# Designing a minibinder against YdfG

The target is the NADP-dependent 3-hydroxy acid dehydrogenase YdfG from Actinomycetota.

Target sequence: MATWFITGCSTGIGRATAEKAAEAGHHVVATARRPETLDDLVARFADTVLALPLEVRDDAAIAAAVEAAIARFGSVDVLVNNAGIGFFSTIEESGAEDAQEVMDANFWGAAKVTTALLPHLRAQRSGHIFTISSIAGVRGSAGLGYYCASKFAVSGFMEALAAEVGHLGIRVTLLEPGPIRTLWIPSGAKNEETLPDYEDVMRPFWERIHALPGNQPGSPAAAAEAMLRLADEPEPPMHLICGQHAVTQTRAKLARLGAEVDRWEDLSLSIDRED

Starting binder sequence: GPQAELEGQQQELLDAVNAVIKEIEDSIYASARKGEWSEFYKLNQMGFLLEIALSFQFQIKKAIKEGATQEEWDALAEKIRAQLNDVVESFNAL

Backbone model:
Amino acid sequence: MATWFITGCSTGIGRATAEKAAEAGHHVVATARRPETLDDLVARFADTVLALPLEVRDDAAIAAAVEAAIARFGSVDVLVNNAGIGFFSTIEESGAEDAQEVMDANFWGAAKVTTALLPHLRAQRSGHIFTISSIAGVRGSAGLGYYCASKFAVSGFMEALAAEVGHLGIRVTLLEPGPIRTLWIPSGAKNEETLPDYEDVMRPFWERIHALPGNQPGSPAAAAEAMLRLADEPEPPMHLICGQHAVTQTRAKLARLGAEVDRWEDLSLSIDRED
Amino acid sequence: GPQAELEGQQQELLDAVNAVIKEIEDSIYASARKGEWSEFYKLNQMGFLLEIALSFQFQIKKAIKEGATQEEWDALAEKIRAQLNDVVESFNAL
Repeated sequence: MATWFITGCSTGIGRATAEKAAEAGHHVVATARRPETLDDLVARFADTVLALPLEVRDDAAIAAAVEAAIARFGSVDVLVNNAGIGFFSTIEESGAEDAQEVMDANFWGAAKVTTALLPHLRAQRSGHIFTISSIAGVRGSAGLGYYCASKFAVSGFMEALAAEVGHLGIRVTLLEPGPIRTLWIPSGAKNEETLPDYEDVMRPFWERIHALPGNQPGSPAAAAEAMLRLADEPEPPMHLICGQHAVTQTRAKLARLGAEVDRWEDLSLSIDRED
Repeated sequence: GPQAELEGQQQELLDAVNAVIKEIEDSIYASARKGEWSEFYKLNQMGFLLEIALSFQFQIKKAIKEGATQEEWDALAEKIRAQLNDVVESFNAL
């Protein structure tokens, strides 16, 4: 039995994870911006599920939620950074405030919740930090530029953290899913100005974004089950690539970068120069 | 009989979708292994097309698992065949 602290539990992977952890007999701190969305989960598991309000962009809310979690259950053993937002636009057509908001929620939100729990995990000499990144945190894709930036940032942050805390018995795992059946498809950023030169590259993107809802192959329940399994795994991965699309895109990214290194090696090595 | 005929139709379309998925994936890997700037647009577009094709695979597998009727299957299959043709046309234009 462990205590799971999970952000973004109203829907999707966060909700599925809160449900699966509670069904497995774990204590669950299930957080959401609107905690009343969790009332049915609390009713099913009144003794083991604590619902808390949490907006991950709010420092005071983070501190209060961490304090309440530890007060209620005595420990936190598993952190799941799942809260986040989507953002669809070309980089040039993106509004600055909307672009900043995706960074604040997806990167800074995860970083701040993690940092708030690190003193507790370090003193405990145990823990497992799961972070829901994305295939968009492994390679860039047209129409997802600032979203990719936020997910790359969190992936780099978590890799650095893994190197810092592994000797303390704290494990760090990134999930990088492709399309998952969630309500993730956002209202979208409204472009303040549209640019015709981007229409051709973006036409297939928009057509597919409108076609995919409800038909994505990835299962929130399957992602949740994977995290429960990995929490018991003696040697969990740092990166769990989730779904066939994500596996293909990851393999392609590795192949392309490897080919570029090989093709340009002489120029690359010439930078080490005795000036 | 009718059930075996339905199952045959379902497997036939699933095989066609899987063949398209494999072809797109093979082309993604071939393009990626070149390591050339000129391949980035093509890789990006093939990624979108792969995502769509995998959604067809999911829909077919779901229909099989849930025991779709012939009428339900006919409607789904007509939609998927049209969309798969669009994917193949877009892929071949790359």

All structures and effects on binding described here are computed predictions, not measurements.

## Along the binder's second helix

Q: Is the binder predicted to bind worse after p.Phe58Leu than the starting design, our first baseline?

A: Yes, it is predicted to bind worse. Late in helix 2, Phe58 rests against target Arg181, Asn215 and Pro217. Leucine reaches the same residues, but binder Gly47 and Leu50 lose their contacts with target His245. A flat ring may seat the helix better than a smaller, branched side chain. Phe58 stays.

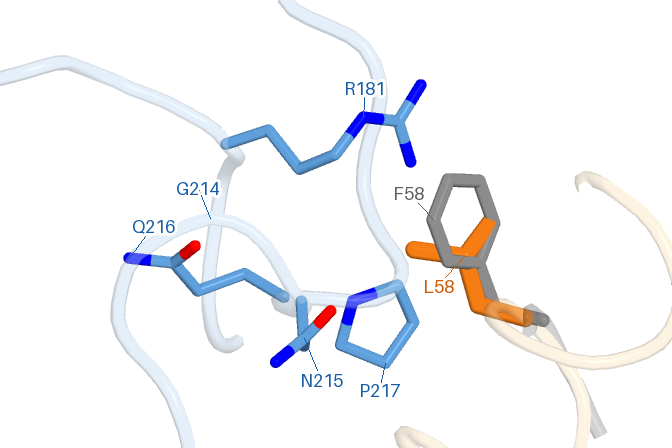
The p.Phe58Leu site, with the old side chain in gray, the new one in orange, and target residues including Arg181, Asn215 and Pro217 in blue. Only one of the repeated predictions is pictured each time, with dashes for its possible hydrogen bonds; the text follows the consensus of the predictions, so the two can differ.

Q: Is the p.Leu43Glu/p.Phe58Tyr variant expected to bind the target worse?

A: No, better, and it becomes the baseline. In helix 2, Leu43 only grazes target Arg256, whereas Glu43 forms a salt bridge with it. Tyr58 keeps the ring's packing and adds a hydrogen bond to target Arg181. Both mutations give an arginine a polar partner, so either could explain the gain.

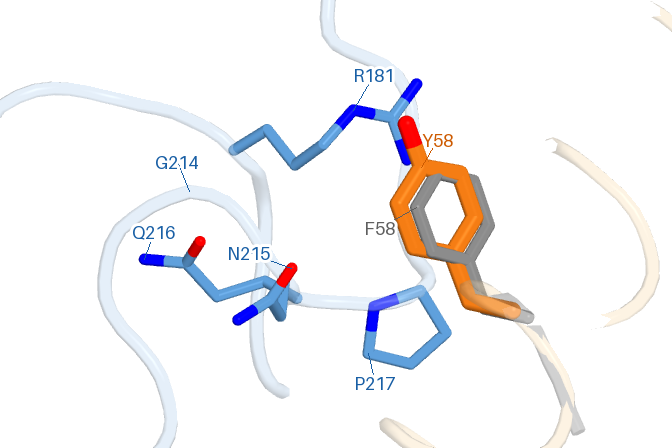
The p.Phe58Tyr site with target Arg181, Asn215 and Pro217.

Q: What is the predicted effect of p.Phe40Leu/p.Phe56Leu on binding?

A: Neutral. Leu40 lies against target Arg256 as Phe40 does, and binder position 56 has no lasting target contact in either form. Neither of these helix 2 rings seems essential. The baseline is unchanged.

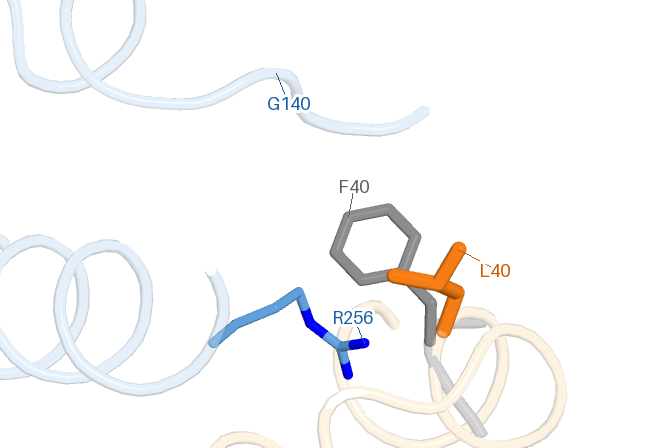
The p.Phe40Leu site with target Gly140 and Arg256.

Q: Does p.Ser31Val/p.Gln45Arg make a worse binder than the baseline?

A: No, predicted binding is about the same. Position 31, in helix 1, skims target Arg256 either way. In helix 2, Arg45 keeps the contact with target Pro204 but gives up glutamine's hydrogen bond to the backbone of target Val201. Neither mutation is kept.

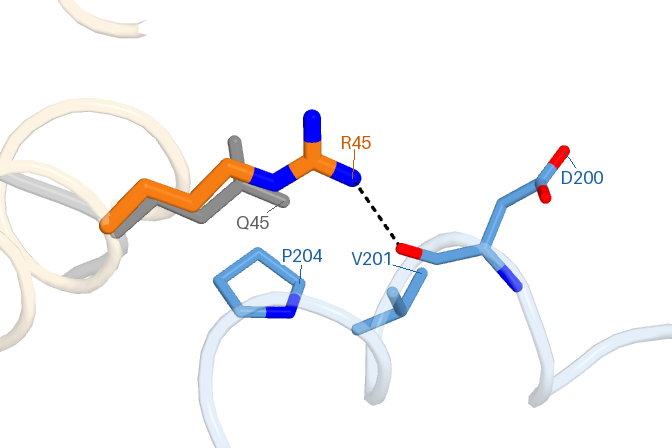
The p.Gln45Arg site with target Asp200, Val201 and Pro204.

Q: Is the p.Glu51Met variant going to bind the target worse?

A: No, better, by the prediction. Midway along helix 2, Glu51 forms a salt bridge with target Arg208 and touches target Pro179 and His245. Met51 instead settles against target Pro179, Ile209 and Leu212, a nonpolar patch that probably suits its flexible, uncharged chain. Binder Ile52 also reaches Leu212, while Arg208 finds new partners in binder helix 3: a salt bridge with Asp86 and a hydrogen bond with Ser90. Met51 joins the baseline.

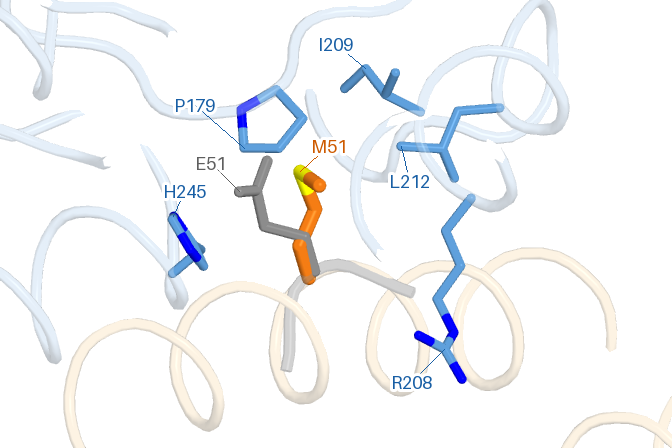
The p.Glu51Met site with target Pro179, Arg208, Ile209, Leu212 and His245.

## The first two helices and the loop between them

Q: How is p.Glu25Ser/p.Phe48Ile predicted to affect binding?

A: Negatively. Glu25, in helix 1, hydrogen-bonds to target Gln244 and Thr248, which the shorter serine scarcely reaches. In helix 2, Ile48 keeps phenylalanine's contact with target Phe205 but loses target Ala142. The salt bridge from binder Glu36 to target Arg263 also goes. Lost reach at either mutated position could be responsible, and the baseline stands.

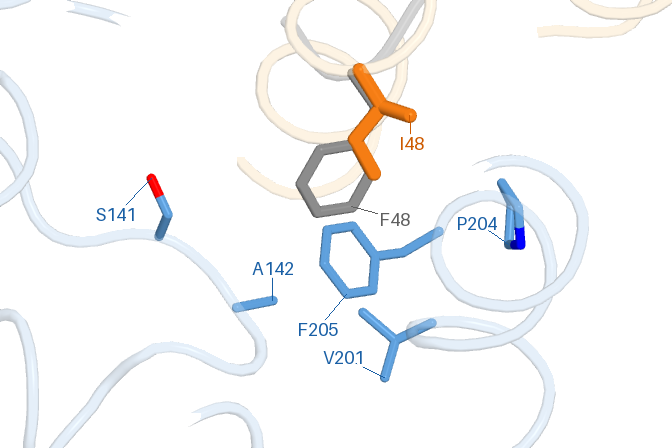
The p.Phe48Ile site with target Ala142, Pro204 and Phe205.

Q: Is the binder worse than the baseline after p.Gly35Asn?

A: No, it is modelled to bind about the same. In the binder's loop, Asn35 leans on target Arg256 and Glu260, which glycine hardly meets. However, binder Ala32 loses its contact with Arg256, and binder Glu36 loses its bonds to target Arg256 and Arg263. Gains and losses may cancel, and Gly35 stays.

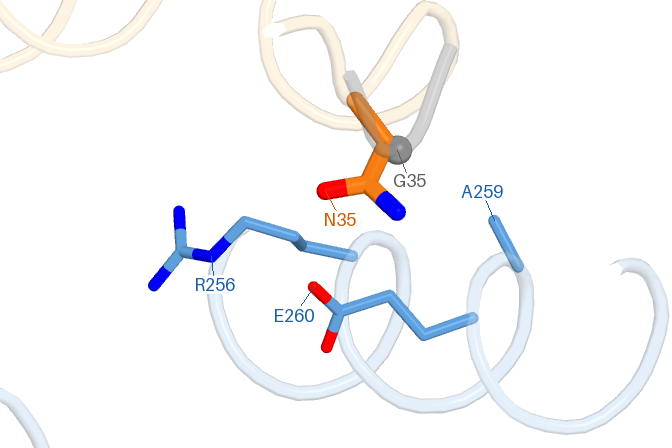
The p.Gly35Asn site with target Arg256, Ala259 and Glu260.

Q: Should we expect the p.Phe40Leu/p.Gln45Trp variant to bind worse?

A: No, it is expected to bind better. In this baseline, Gln45 only brushes target Val201 and Pro204, whereas tryptophan's broad ring covers the nonpolar surface of target Ala142, Val201, Met202 and Phe205. Leu40 retains the contact with target Arg256. Since p.Phe40Leu also appears in a neutral pair, Trp45 is the likelier cause, though it is not tested alone. Both are carried forward.

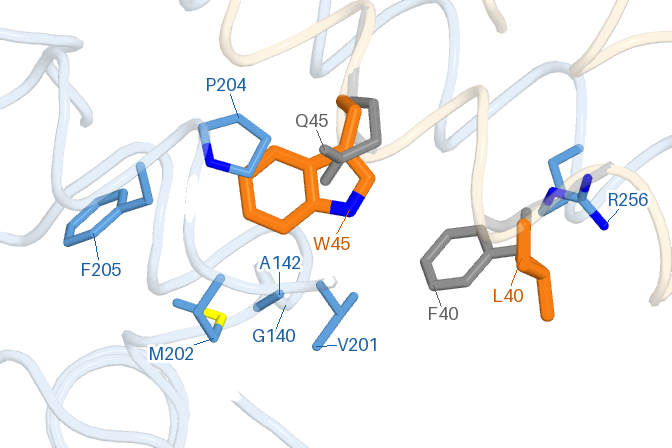
The p.Phe40Leu/p.Gln45Trp sites with target Ala142, Val201, Met202, Phe205 and Arg256.

## The target's loops around Arg181 and Pro217

Q: What is the computed effect of p.Gly1Ser/p.Tyr58Phe on binding?

A: Neutral. The binder's first residue makes no stable target contact before or after. Phe58 loses the hydrogen bond to target Arg181 but preserves the packing, suggesting that the ring matters more than the hydroxyl. This points indirectly to Glu43 as the source of the gain from p.Leu43Glu/p.Phe58Tyr. The baseline keeps Gly1 and Tyr58.

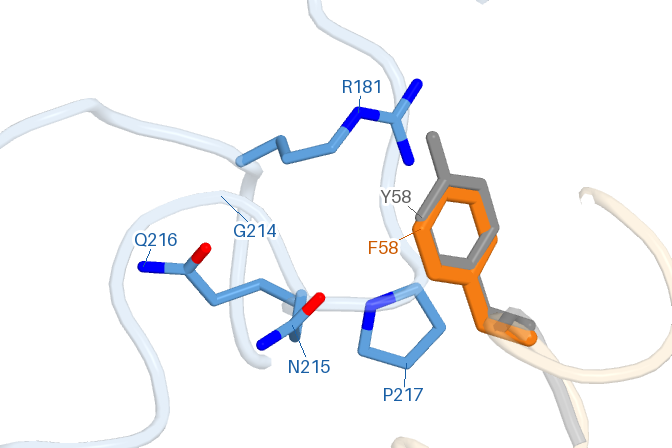
The p.Tyr58Phe site with target Arg181, Asn215 and Pro217.

Q: Does p.Phe48Met/p.Tyr58Gln leave the binder worse than the baseline?

A: Yes, its predicted binding is worse. Met48 touches target Phe205 and Arg208 just as Phe48 does, but Gln58 lets go of target Arg181 and Asn215, holding only Pro217. Binder Ile52 and Glu36 also lose contacts. This fits a preference for a ring at position 58, although Met48 may share the blame. Both are dropped.

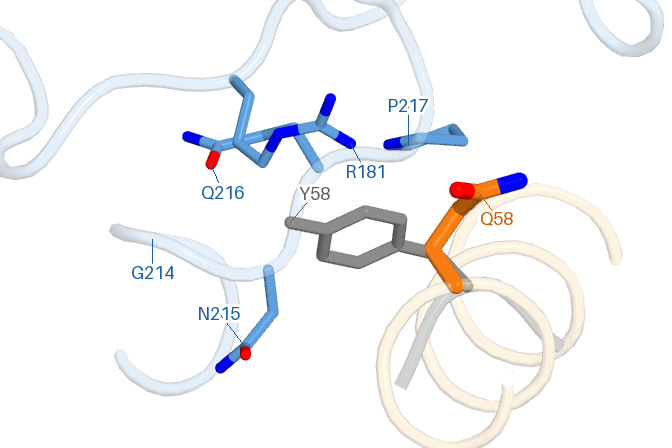
The p.Tyr58Gln site with target Arg181, Asn215 and Pro217.

## Either side of the binder's loop

Q: Is the p.Lys34Glu/p.Glu39Asp variant predicted to bind the target worse?

A: Yes, far worse. Lys34, ending helix 1, lightly touches target Ala259 and Arg263, while Glu34 holds no contact. Position 39, in helix 2, remains at the fringe of target Arg256. Binder Glu36 loses its bridge to Arg263, and binder Met51 parts from target His245. The charge reversal may matter, but these contacts do not explain so large a drop. Neither mutation is kept.

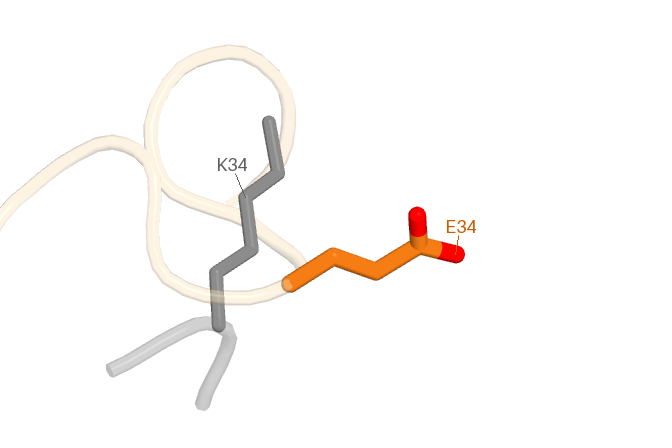
The p.Lys34Glu site, with the old binder laid onto the new pose and no target residue near enough to draw.

Q: What effect on binding is predicted for p.Glu39Gln/p.Tyr41Leu?

A: Negative. Early in helix 2, Gln39 loses glutamate's faint contact with target Arg256, while Leu41, like tyrosine, meets target Val201. Binder Ala32, Glu36 and Trp45 also lose contacts, so the cost may come from a shift in the surrounding interface. The baseline stands.

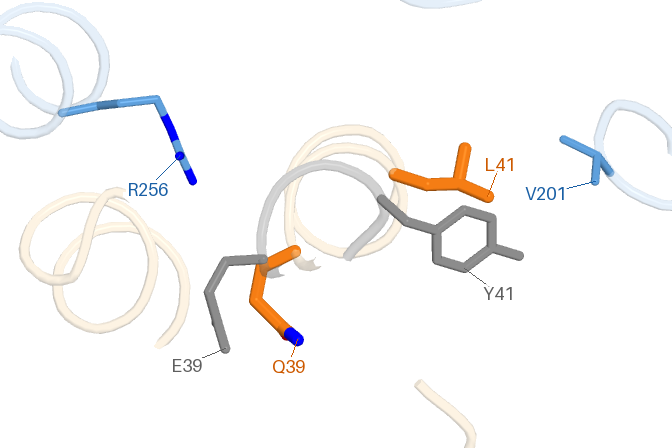
The p.Glu39Gln/p.Tyr41Leu sites with target Val201 and Arg256.

Q: Is this a worse binder than the baseline after p.Ser31Asp/p.Tyr41Glu?

A: Yes, it is computed to bind worse. Asp31, like serine, only skirts target Arg256. Glu41 gives up most of tyrosine's contact with target Val201, and a carboxylate is a poor match for valine. Both variants that replace Tyr41 suggest its ring is useful, though neither isolates it. Ser31 and Tyr41 stay.

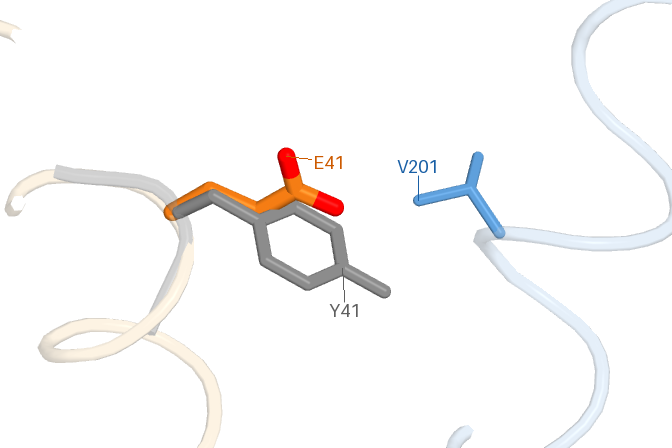
The p.Tyr41Glu site with target Val201.

## Around the target helices bearing Arg208 and Thr248

Q: Will the p.Gln57His/p.Ser90Trp variant bind the target worse?

A: Yes, far worse in the prediction. In helix 2, His57 loses a marginal contact with target Gln244. In helix 3, Trp90 forfeits serine's hydrogen bond to target Arg208 and merely grazes target Pro204. Binder Glu25 and Tyr29 also come away from target Thr248, so the added bulk may shift the whole binder. Both mutations are discarded.

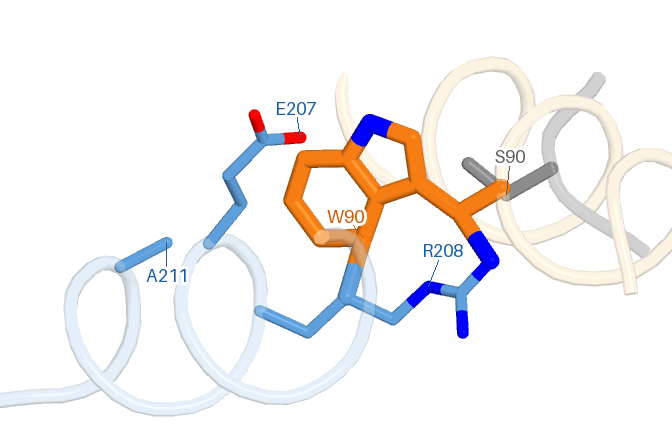
The p.Ser90Trp site with target Glu207, Arg208 and Ala211, the old binder laid onto the new pose.

Q: What is the modelled effect of p.Glu25Leu/p.Tyr29Arg on binding?

A: Strongly negative. In the baseline's helix 1, Glu25 hydrogen-bonds to target Gln244 and Thr248, and Tyr29 lies against target Thr248 and Arg251. The variant cannot be placed reliably on the target, so its contacts are unknown. Plausibly, leucine's inability to make those bonds and repulsion between binder Arg29 and target Arg251 contribute. The baseline is unchanged.

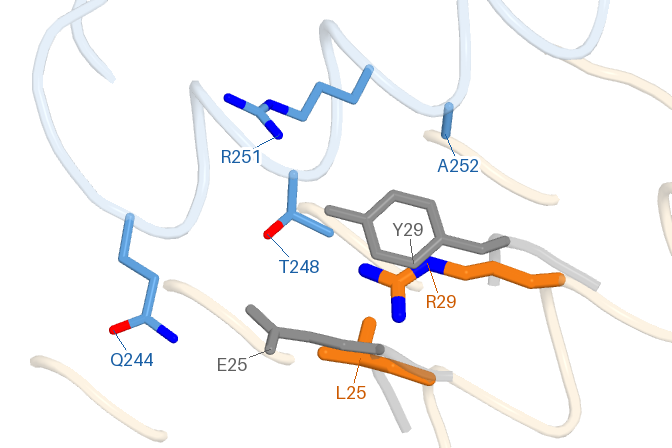
The p.Glu25Leu/p.Tyr29Arg variant laid onto the baseline's pose, with target Gln244, Thr248, Arg251 and Ala252.

Q: Does the binder fare worse than the baseline after p.Glu36Trp/p.Ser55Tyr?

A: Yes, it is predicted to bind far worse. In the loop, Trp36 keeps the backbone hydrogen bond to target Arg256 but trades the salt bridge with target Arg263 for packing. In helix 2, Ser55 touches only target Asn215, whereas Tyr55 also reaches target Pro179, Leu212, Gln216 and Pro217, and binder Gln59 loses Asn215. Crowding is a possible cause, since the neutral p.Gly35Asn variant loses the same bridge. Neither mutation is kept.

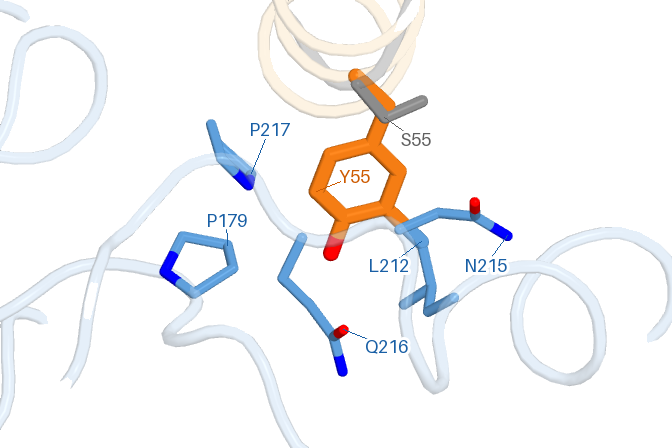
The p.Ser55Tyr site with target Pro179, Leu212, Asn215, Gln216 and Pro217.

Q: Is the p.Lys34Asp/p.Gly47His variant expected to bind worse?

A: Yes, far worse. Asp34 loses lysine's light contacts. In helix 2, His47 keeps the backbone hydrogen bond to target His245, bonds to target Arg139 and touches target Gln249. Yet binder Asn44 loses its bond to target Ser141, and binder Ile52 leaves target Leu212. Histidine may wedge the surfaces apart, or the acid at position 34 may be costly, as the Glu34 variant also suggests. The baseline stands.

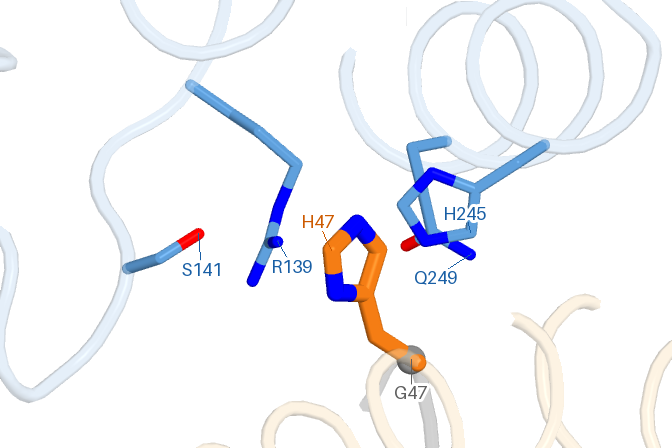
The p.Gly47His site with target Arg139, Ser141, His245 and Gln249.

## The whole interface

The best design carries p.Phe40Leu/p.Leu43Glu/p.Gln45Trp/p.Glu51Met/p.Phe58Tyr. It is predicted to bind far better than the starting design, and its interface is modelled with confidence.

Final binder sequence: GPQAELEGQQQELLDAVNAVIKEIEDSIYASARKGEWSELYKENWMGFLLMIALSFQYQIKKAIKEGATQEEWDALAEKIRAQLNDVVESFNAL

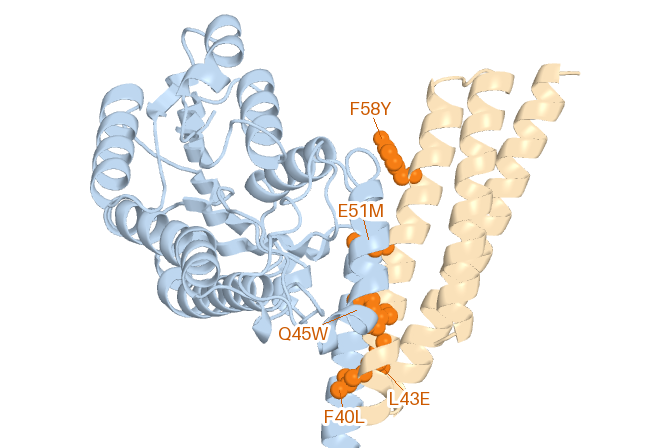
The final complex, with the target in pale blue, the binder in pale orange, and side chains that differ from the start as orange spheres.

The predictions favor a binder whose second helix covers the target's nonpolar patches. The clearest case is methionine at position 51, against target Pro179 and Leu212. An aromatic ring, phenylalanine or tyrosine, suits position 58 beside target Arg181 and Pro217. Paired mutations also support tryptophan at 45 and rings at 41 and 48, around target Val201 and Phe205, while position 40 accepts leucine or phenylalanine.

Around this core, the favored design gives the target's arginines acidic partners: binder Glu43 for Arg256, Glu36 for Arg263 and Asp86 for Arg208. Binder Glu25 and Tyr29 hold helix 1 against target Thr248.

The predictions argue against acids in place of binder Lys34 and against bulky replacements for binder Glu36, Gly47, Ser55 and Ser90, although each warning rests on paired mutations. A larger side chain can touch more of this target in a design that is still predicted to bind far worse.